The target, a bacterial AdoMet activation domain-containing protein: MPGGCIGEEKDVTVVRDIHLNLDKRQILRREGIRQQSSVRPEIMALIDELLVNIDDEHLLEPAWAYEISPISRLDQDQLSLAEDVVLHGPVLTSALSDAEELAVVVGTIGPRLEKQVTDYLGGREPLRGLLLDGIGSAAVDSLAQEACKLIQDEASLRGYQASSPFGPGTTGFPITEQWQLFKLVPAAEIGVRLAASGLMVPRKSVSMVIGLGEQVTARERGEACARCNLSKTCLYRWEANNQHIQA

The starting design, a 64-residue minibinder: HKTGEEKKREEESRAKEEQILKVVMEELRKIFGDDPENRKEMMKLYYALERFLSKLRKEGLLIQ

Backbone model:
């Protein structure tokens, strides 16, 4: 019998020791510069310089917080969790129809990188600002991938499979649902809060849900991204990276 | 219905965006020069930054 509940805090669902993989080709690809092997040497040199500066100045402070909650009710249009949290969206409920639990994840790389971006834009170096913002988006993508791996490991321990991630602000999962997710996850412990618009602060943050269950099948990331691409608000990846990590 | 303060903030933010875009064009011309063969690449970067700045302006993040 596990008697360890005495003194164990449920709030220890925060992870900070995270290794991020940043690859220049992936950074350019996520900014919409695919297969541009002829990218000017001056641009590549700026990216190299920025990557060194990120390390030297400790601009990345990755962390995520998560909670795995039983799904108490799943209708055509609603998915109910603990603490009276209810998520809406027929695309979401259809995609998670076989899920028995839901992992809710919020992650961030912290505020330092985007503060530096603002400094570049306020000075006479806006190109550096653009490139640094793109690197930040790639870092958030890497953070989300690592969180998905952790959730997949948790699913295996339960005898479950894990779905692809779904984020608020995609087709069929309104950004207003962000407020419901933040009732479950202690995002403030990793320095993430919601603005009145429902967008996260810092901007280089991610929120997502992952379905867990014996019959859950993983969906291709391209399939989820294709549904996002049907929304005109997701025409360029870096414009949408605050709300959706499916890059 | 916008207040006078909201209208002033919007005007300041648009002015800031325009100022930054002028600097962007100057920076890109230094990198790419005036070579017509490089203009397509230069304009791709310019439009990417323009979209980035527009997003910041619309979210109220540009002048703070």
């Amino acid at each position: 019998m596990p008697g360890g509940c005495i003194g164990e805090e449920k709030d220890v669902t925060v992870v900070r020791d995270i290794h991020l993989n940043l690859d220049k080709r992936q950074i350019l690809r996520r900014e919409g510069i695919r297969q541009q092997s002829s990218v000017r040497p001056e641009i590549m040199a700026l990216i190299d310089e920025l990557l060194v500066n990120i390390d030297d100045e400790h601009l990345l402070e990755p962390a995520w917080a998560y909670e795995i909650s039983p799904i108490s009710r799943l209708d055509q249009d609603q998915l109910s969790l603990a603490e009276d949290v209810v998520l809406h969206g027929p695309v979401l409920t259809s995609a998670l129809s076989d899920a028995e639990e839901l992992a809710v994840v919020v992650g961030t790389i912290g505020p330092r990188l985007e503060k530096q971006v603002t400094d570049y834009l306020g000075g006479r170096e806006p190109l550096r600002g653009l490139l640094l913002d793109g690197i930040g988006s790639a870092a958030v993508d890497s953070l989300a991938q690592e969180a998905c791996k952790l959730i997949q490991d948790e699913a295996s321990l339960r005898g479950y499979q894990a779905s692809s991630p779904f984020g608020p602000g995609t087709t069929g999962f309104p950004i207003t649902e962000q407020w419901q997710l933040f009732k479950l996850v202690p995002a403030a412990e990793i320095g993430v809060r919601l603005a009145a618009s429902g967008l996260m602060v810092p901007r280089k943050s991610v929120s997502m849900v992952i379905g867990l269950g014996e019959q859950v099948t993983a969906r291709e990331r391209g399939e989820a991204c294709a549904r996002c691409n049907l929304s005109k608000t997701c025409l360029y990846r870096w414009e949408a990276n605050n709300q959706h990590i499916q890059a | 219905h916008k207040t006078g303060e909201e209208k002033k903030r919007e005007e300041e933010s648009r002015a800031k965006e325009e100022q930054i875009l002028k600097v962007v064009m100057e920076e890109l011309r230094k990198i790419f020069g005036d070579d017509p063969e490089n203009r397509k690449e230069m304009m791709k970067l310019y439009y990417a930054l323009e979209r980035f700045l527009s997003k910041l302006r619309k979210e109220g993040l540009l002048i703070q």

The site combined hydrophobic residues on the target's helices, including I43, V117, L121, P126, L127 and L130, with charged ones such as E31, R40, R124, D133 and R203. At the start, the binder's first helix lay against target P126 and L127 and reached R40, while its second helix touched target I43, L121, L130 and W238. All structures and outcomes described here came from computation, not from experiment. Each round mutated the parent sequence, meaning the best design up to that point.

## Round 1: L28Y

L28Y, in the first helix, was evaluated for its effect on binding, and the prediction was unfavorable. The leucine had rested against target L127, whereas the tyrosine variant could not be placed reliably. A larger, more polar ring may have fitted this leucine pairing poorly.

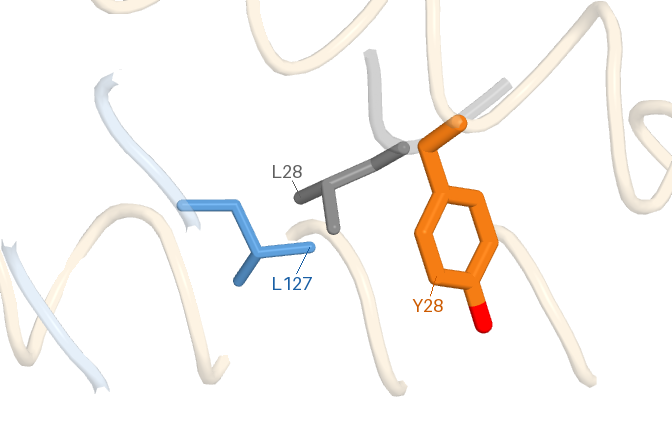
L28Y overlaid on the parent's pose near target L127, with the old side chain gray, the new one orange and target residues blue. Dashes in these pictures mark polar contacts in a single prediction; the text goes by what most predictions agree on, which may be fewer bonds.

## Round 2: L56W

Taken on its own, L56W in the second helix appeared to favor binding in the model. Leucine had only grazed target L121 and R203. In a shifted pose, tryptophan engaged both, reached target V117 and hydrogen-bonded to D133. Its indole ring, a broad hydrophobic face with an NH donor, plausibly suited this mixed surface. W56 joined the parent sequence.

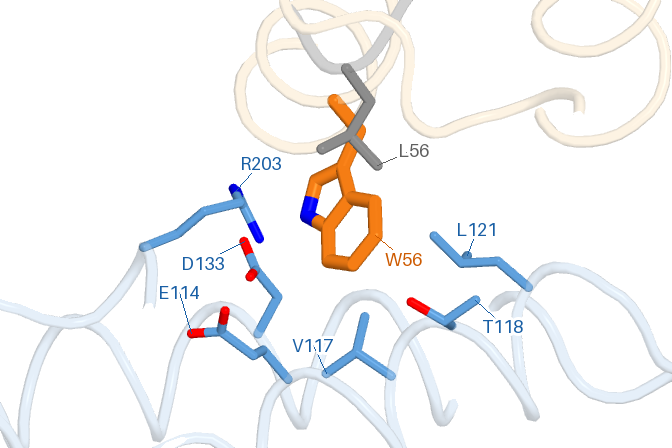
L56W among target E114, V117, T118, L121, D133 and R203.

## Round 3: L28E, F32Y, A48G

If L28E, F32Y and A48G were made together, the model predicted, binding would be severely compromised. The original residues had met target L127, R40 and I43, and faintly E31; the variant had no dependable pose. A charge beside target L127 or a helix-loosening glycine could have hurt, but the effects were not separable.

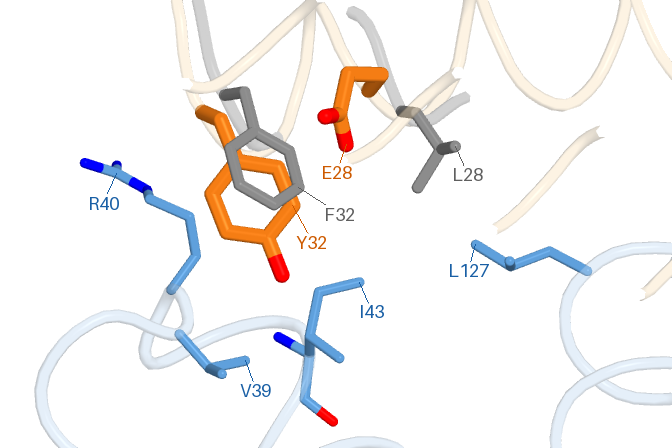
F32Y and L28E overlaid on the parent's pose near target V39, R40, I43 and L127.

## Round 4: E41M

For E41M, in the second helix, the computed verdict was unfavorable. Glutamate had leaned on target S38, while methionine only brushed that residue and I33. This polar edge perhaps offered too little cover for a hydrophobic side chain.

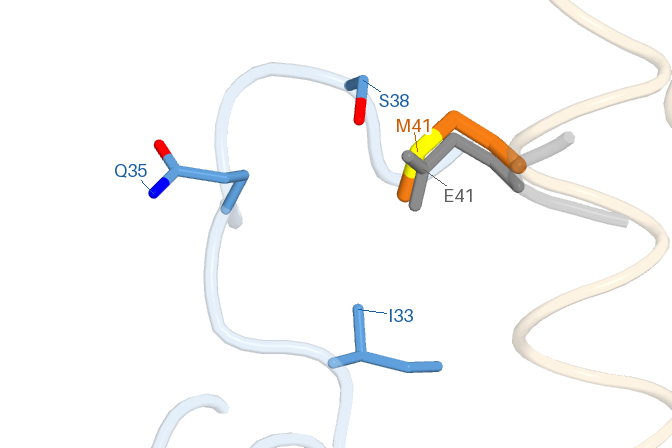
E41M near target I33, Q35 and S38.

## Round 5: I31V, L53E, L62G

Taken together, I31V, L53E and L62G appeared to disfavor predicted binding strongly. Binder I31 had contacted target R40, E42 and I43, binder L53 had met target L130, and binder L62 had skimmed target L121. No trustworthy arrangement emerged. Putting a charge against target L130 was a plausible cause, though it was not tested alone.

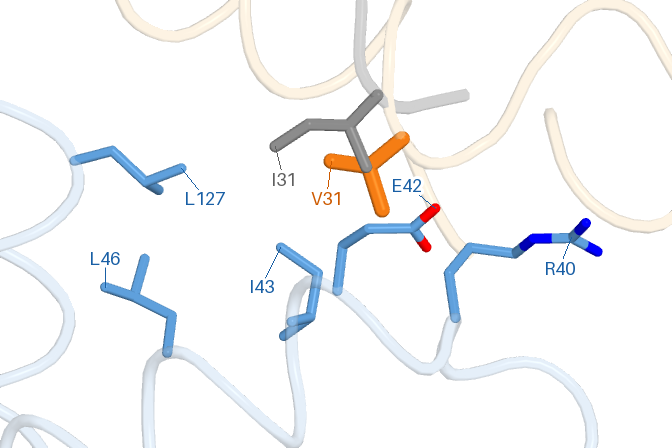
I31V near target R40, E42, I43, L46 and L127.

## Round 6: E27M

With E27M in the first helix, binding was expected to be badly compromised. Glutamate had lain against target L127, and the variant's placement was uncertain. Methionine might have seemed a natural partner for leucine, so that contact did not explain the loss.

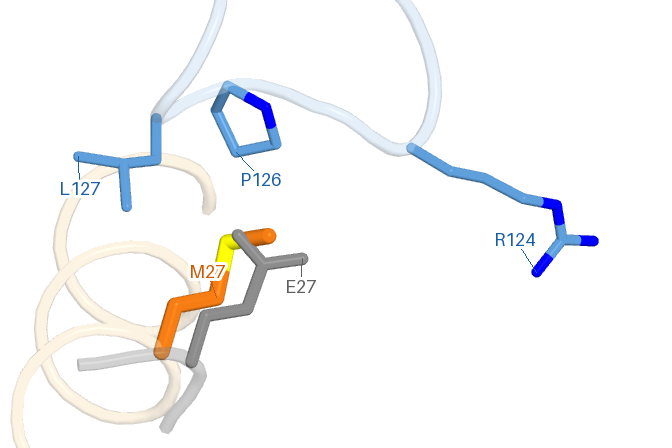
E27M beside target R124, P126 and L127.

## Round 7: G4P

G4P was assessed, and the prediction was neutral. Neither residue made lasting contact with the target from the beginning of the first helix, where proline is often tolerated. Binder W56 lost its contact with target R203 at no evident cost. The parent sequence kept G4.

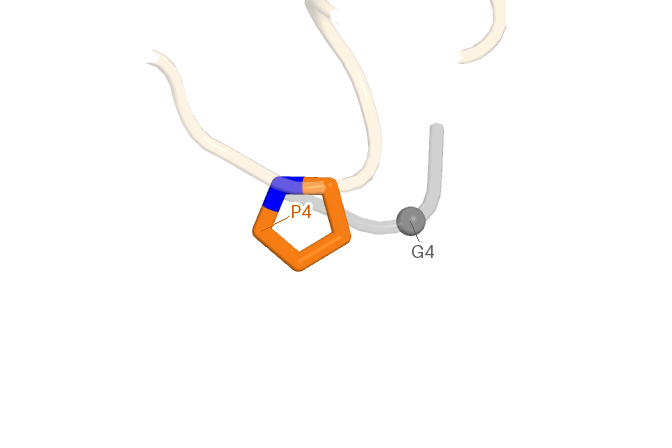
G4P, with no target residue close enough to draw.

## Round 8: L45V

By itself, L45V in the second helix appeared to weaken modelled binding. Leucine had reached target I43, but valine found no stable partner. The pose moved, and binder V24 and E27 came away from target L127. Leucine's extra length probably helped seat the binder.

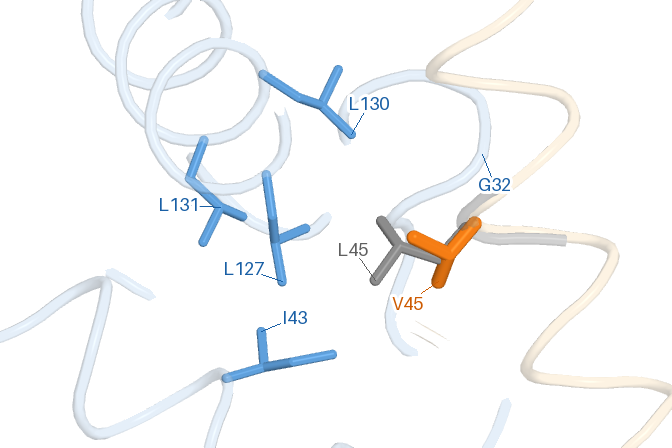
L45V near target G32, I43, L127, L130 and L131.

## Round 9: I20R, E41G, E59D

Making I20R, E41G and E59D was predicted to compromise binding heavily. Binder I20 had covered target L121 and P126, binder E41 had touched target S38, and binder E59 had formed a salt bridge with target R203. The variant could not be positioned with confidence. Lost hydrophobic packing, a more flexible helix or a shorter acid could each have contributed.

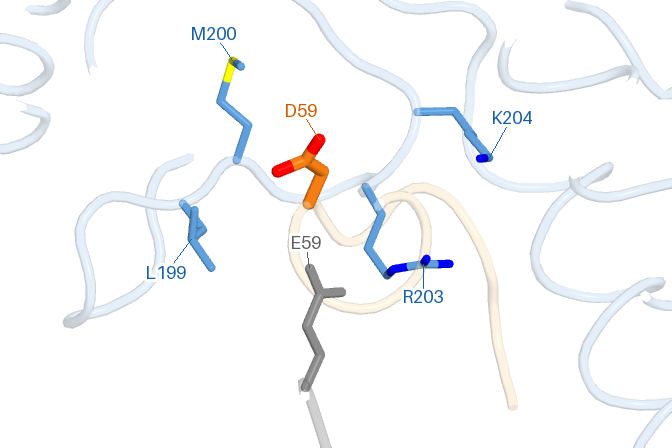
E59D overlaid on the parent's pose near target L199, M200, R203 and K204.

## Round 10: F32Q

The computed call on F32Q, in the first helix, was neutral. Glutamine gave up the ring's contacts with target R40 and I43, while binder M42 moved against target R40, possibly compensating. The mutation was not kept.

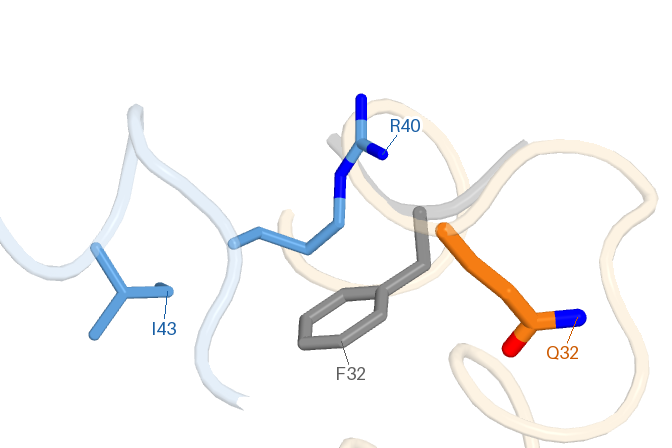
F32Q near target R40 and I43.

## Round 11: N38D

On its own, N38D in the second helix appeared binding-neutral in the model. A glancing contact with target R40 became a salt bridge, while binder F52 left target G134. Charge pairs often gain little over their interactions with water, which may have applied here. The parent sequence retained N38.

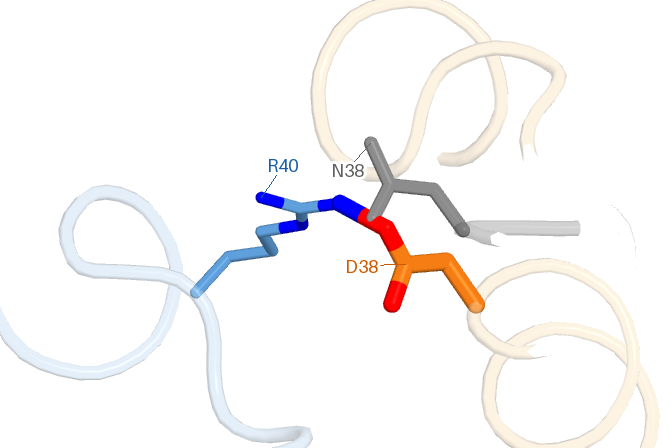
N38D beside target R40.

## Round 12: I31Y

If I31Y were made, the prediction ran, binding would be essentially untouched. Tyrosine kept target I43 but traded E42 and R40, including a backbone hydrogen bond, for target L46 and L127. Gains and losses apparently balanced, and the parent sequence stood.

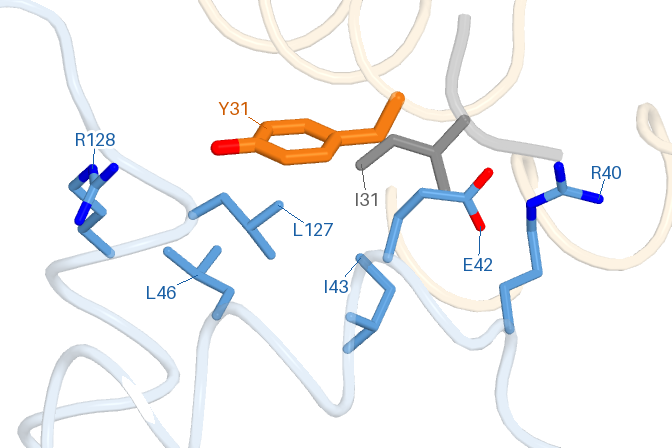
I31Y among target R40, E42, I43, L46 and L127.

## Round 13: F52H

F52H, in the second helix, was evaluated, and the prediction was strongly favorable. Phenylalanine had sat against target E31, L130 and G134. Histidine hydrogen-bonded to target E31, and binder E59 gained contact with target L199. A smaller, polar ring likely suited this acidic neighborhood better. H52 entered the parent sequence.

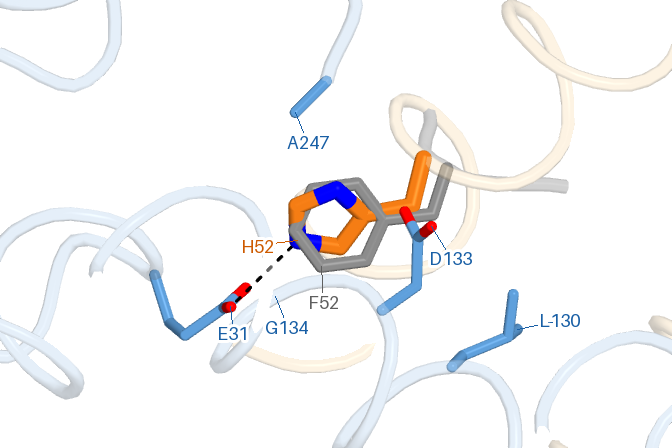
F52H near target E31, L130, D133 and G134.

## Round 14: V24Y, H52F, W56L

As a group, V24Y, H52F and W56L appeared to disfavor computed binding. Binder Y24 touched target P126 and L127, as valine had. The two reversions removed the hydrogen bonds to target E31 and D133, and in the shifted pose binder L56 held only target R203. Those losses seemed the likelier cause, although tyrosine's own effect remained unknown.

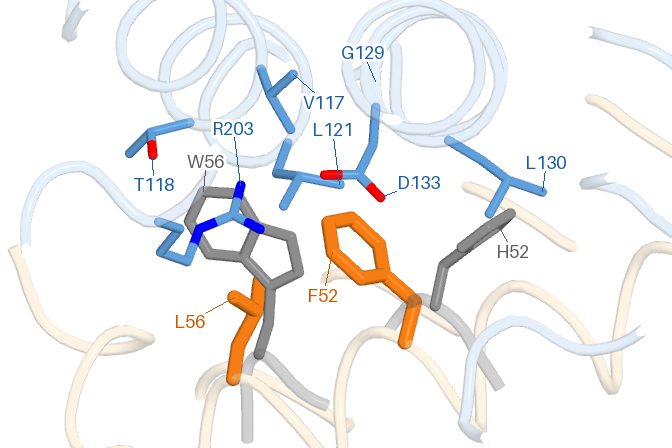
H52F and W56L near target V117, L121, L130, D133 and R203.

## Round 15: K55R

With K55R in the second helix, binding was expected to stay about the same. Lysine had hardly reached target R203 and A247, and arginine merely skimmed R203. The swap preserved the charge, added no firm contact and was not adopted in this round.

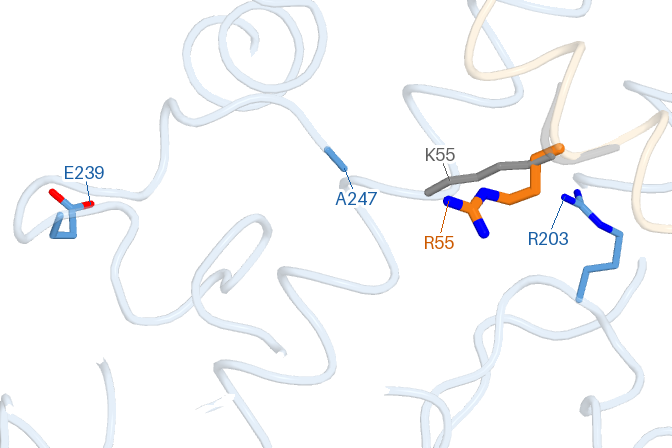
K55R near target R203, E239 and A247.

## Round 16: V24L, K55R, R57M

V24L, K55R and R57M were evaluated together, and the prediction was favorable. Binder L24 kept valine's partners, target P126 and L127, and binder R55 now lay against target W238 and N242. Binder position 57 had no persistent contact before or after. The pose shifted, giving binder E26 a salt bridge with target R124 while binder I31 and F32 left target I43. K55R alone had been neutral, and no single mutation could be credited. All three passed into the parent sequence.

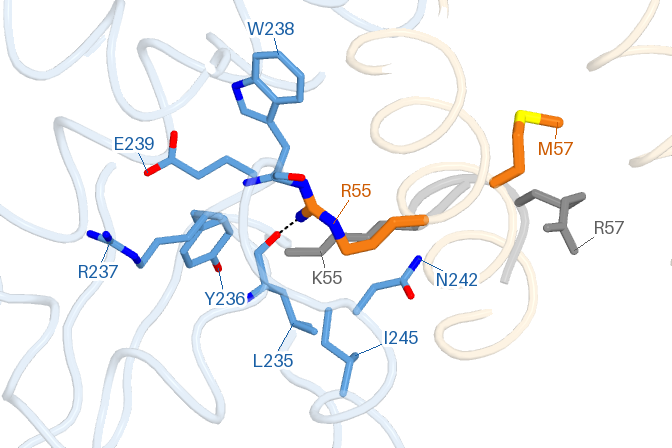
K55R and R57M near target Y236, W238, E239, N242 and I245.

## Round 17: W56L

Taken alone, the reversion W56L appeared to disfavor binding in the model. Tryptophan had spanned target V117, T118, L121 and R203, whereas leucine met only D133. Binder E59 also stopped packing against target R203, and binder L62 lost a backbone hydrogen bond with target S197. The large ring thus seemed to steady this end of the second helix, and W56 stayed.

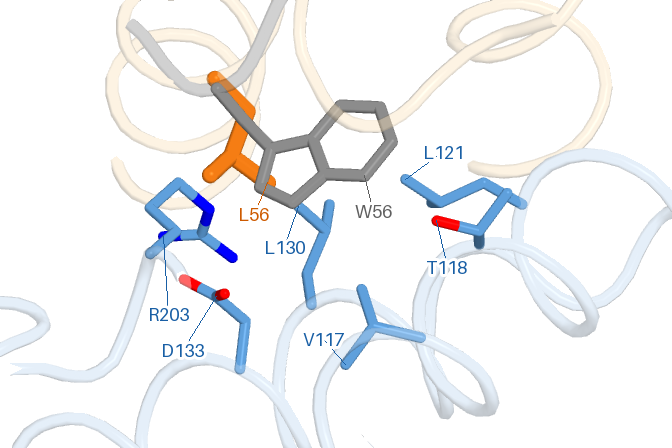
W56L among target V117, T118, L121, L130, D133 and R203.

## The final design and its lessons

The best design carried V24L, F52H, K55R, L56W and R57M: HKTGEEKKREEESRAKEEQILKVLMEELRKIFGDDPENRKEMMKLYYALERHLSRWMKEGLLIQ

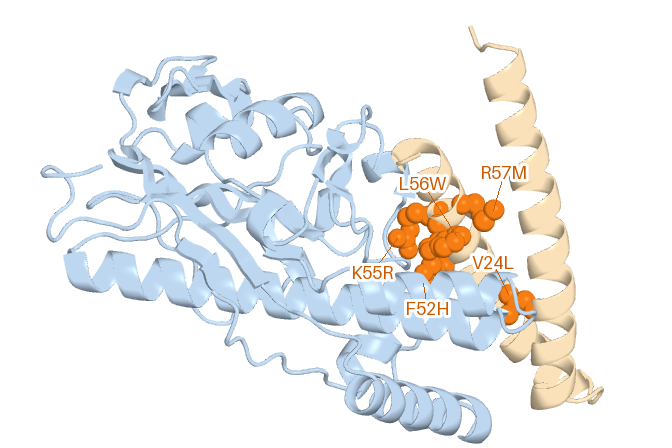
The final complex, with the target pale blue, the binder pale orange and side chains that differ from the start as orange spheres.

This design was predicted to bind far better than the start, with a confidently modelled interface. The clearest preferences lay on the binder's second helix. The predictions favored tryptophan at 56, broad enough to cover target V117, T118, L121 and R203, and histidine at 52, whose hydrogen-bond partner was target E31 at first and D133 in the final pose. Binder leucines 45, 49 and 53 covered target I43, L130 and L121 between them, and binder E59 paired with target R203.

On the first helix, the favored design placed aliphatic residues at 20, 23, 24 and 28 around target P126 and L127. It also kept glutamate at 27, which in the final pose hydrogen-bonded to the backbone of target L127. Binder positions 4, 31, 32 and 38 tolerated the single mutations tried, so an added contact, even a salt bridge, did not assure a predicted gain.

The predictions argued against shrinking binder L45 or W56, putting tyrosine at 28, or replacing E27 or E41 with methionine. More tentatively, since these mutations came only in groups, they favored keeping charges out of hydrophobic positions 20, 28 and 53, and new glycines out of the second helix.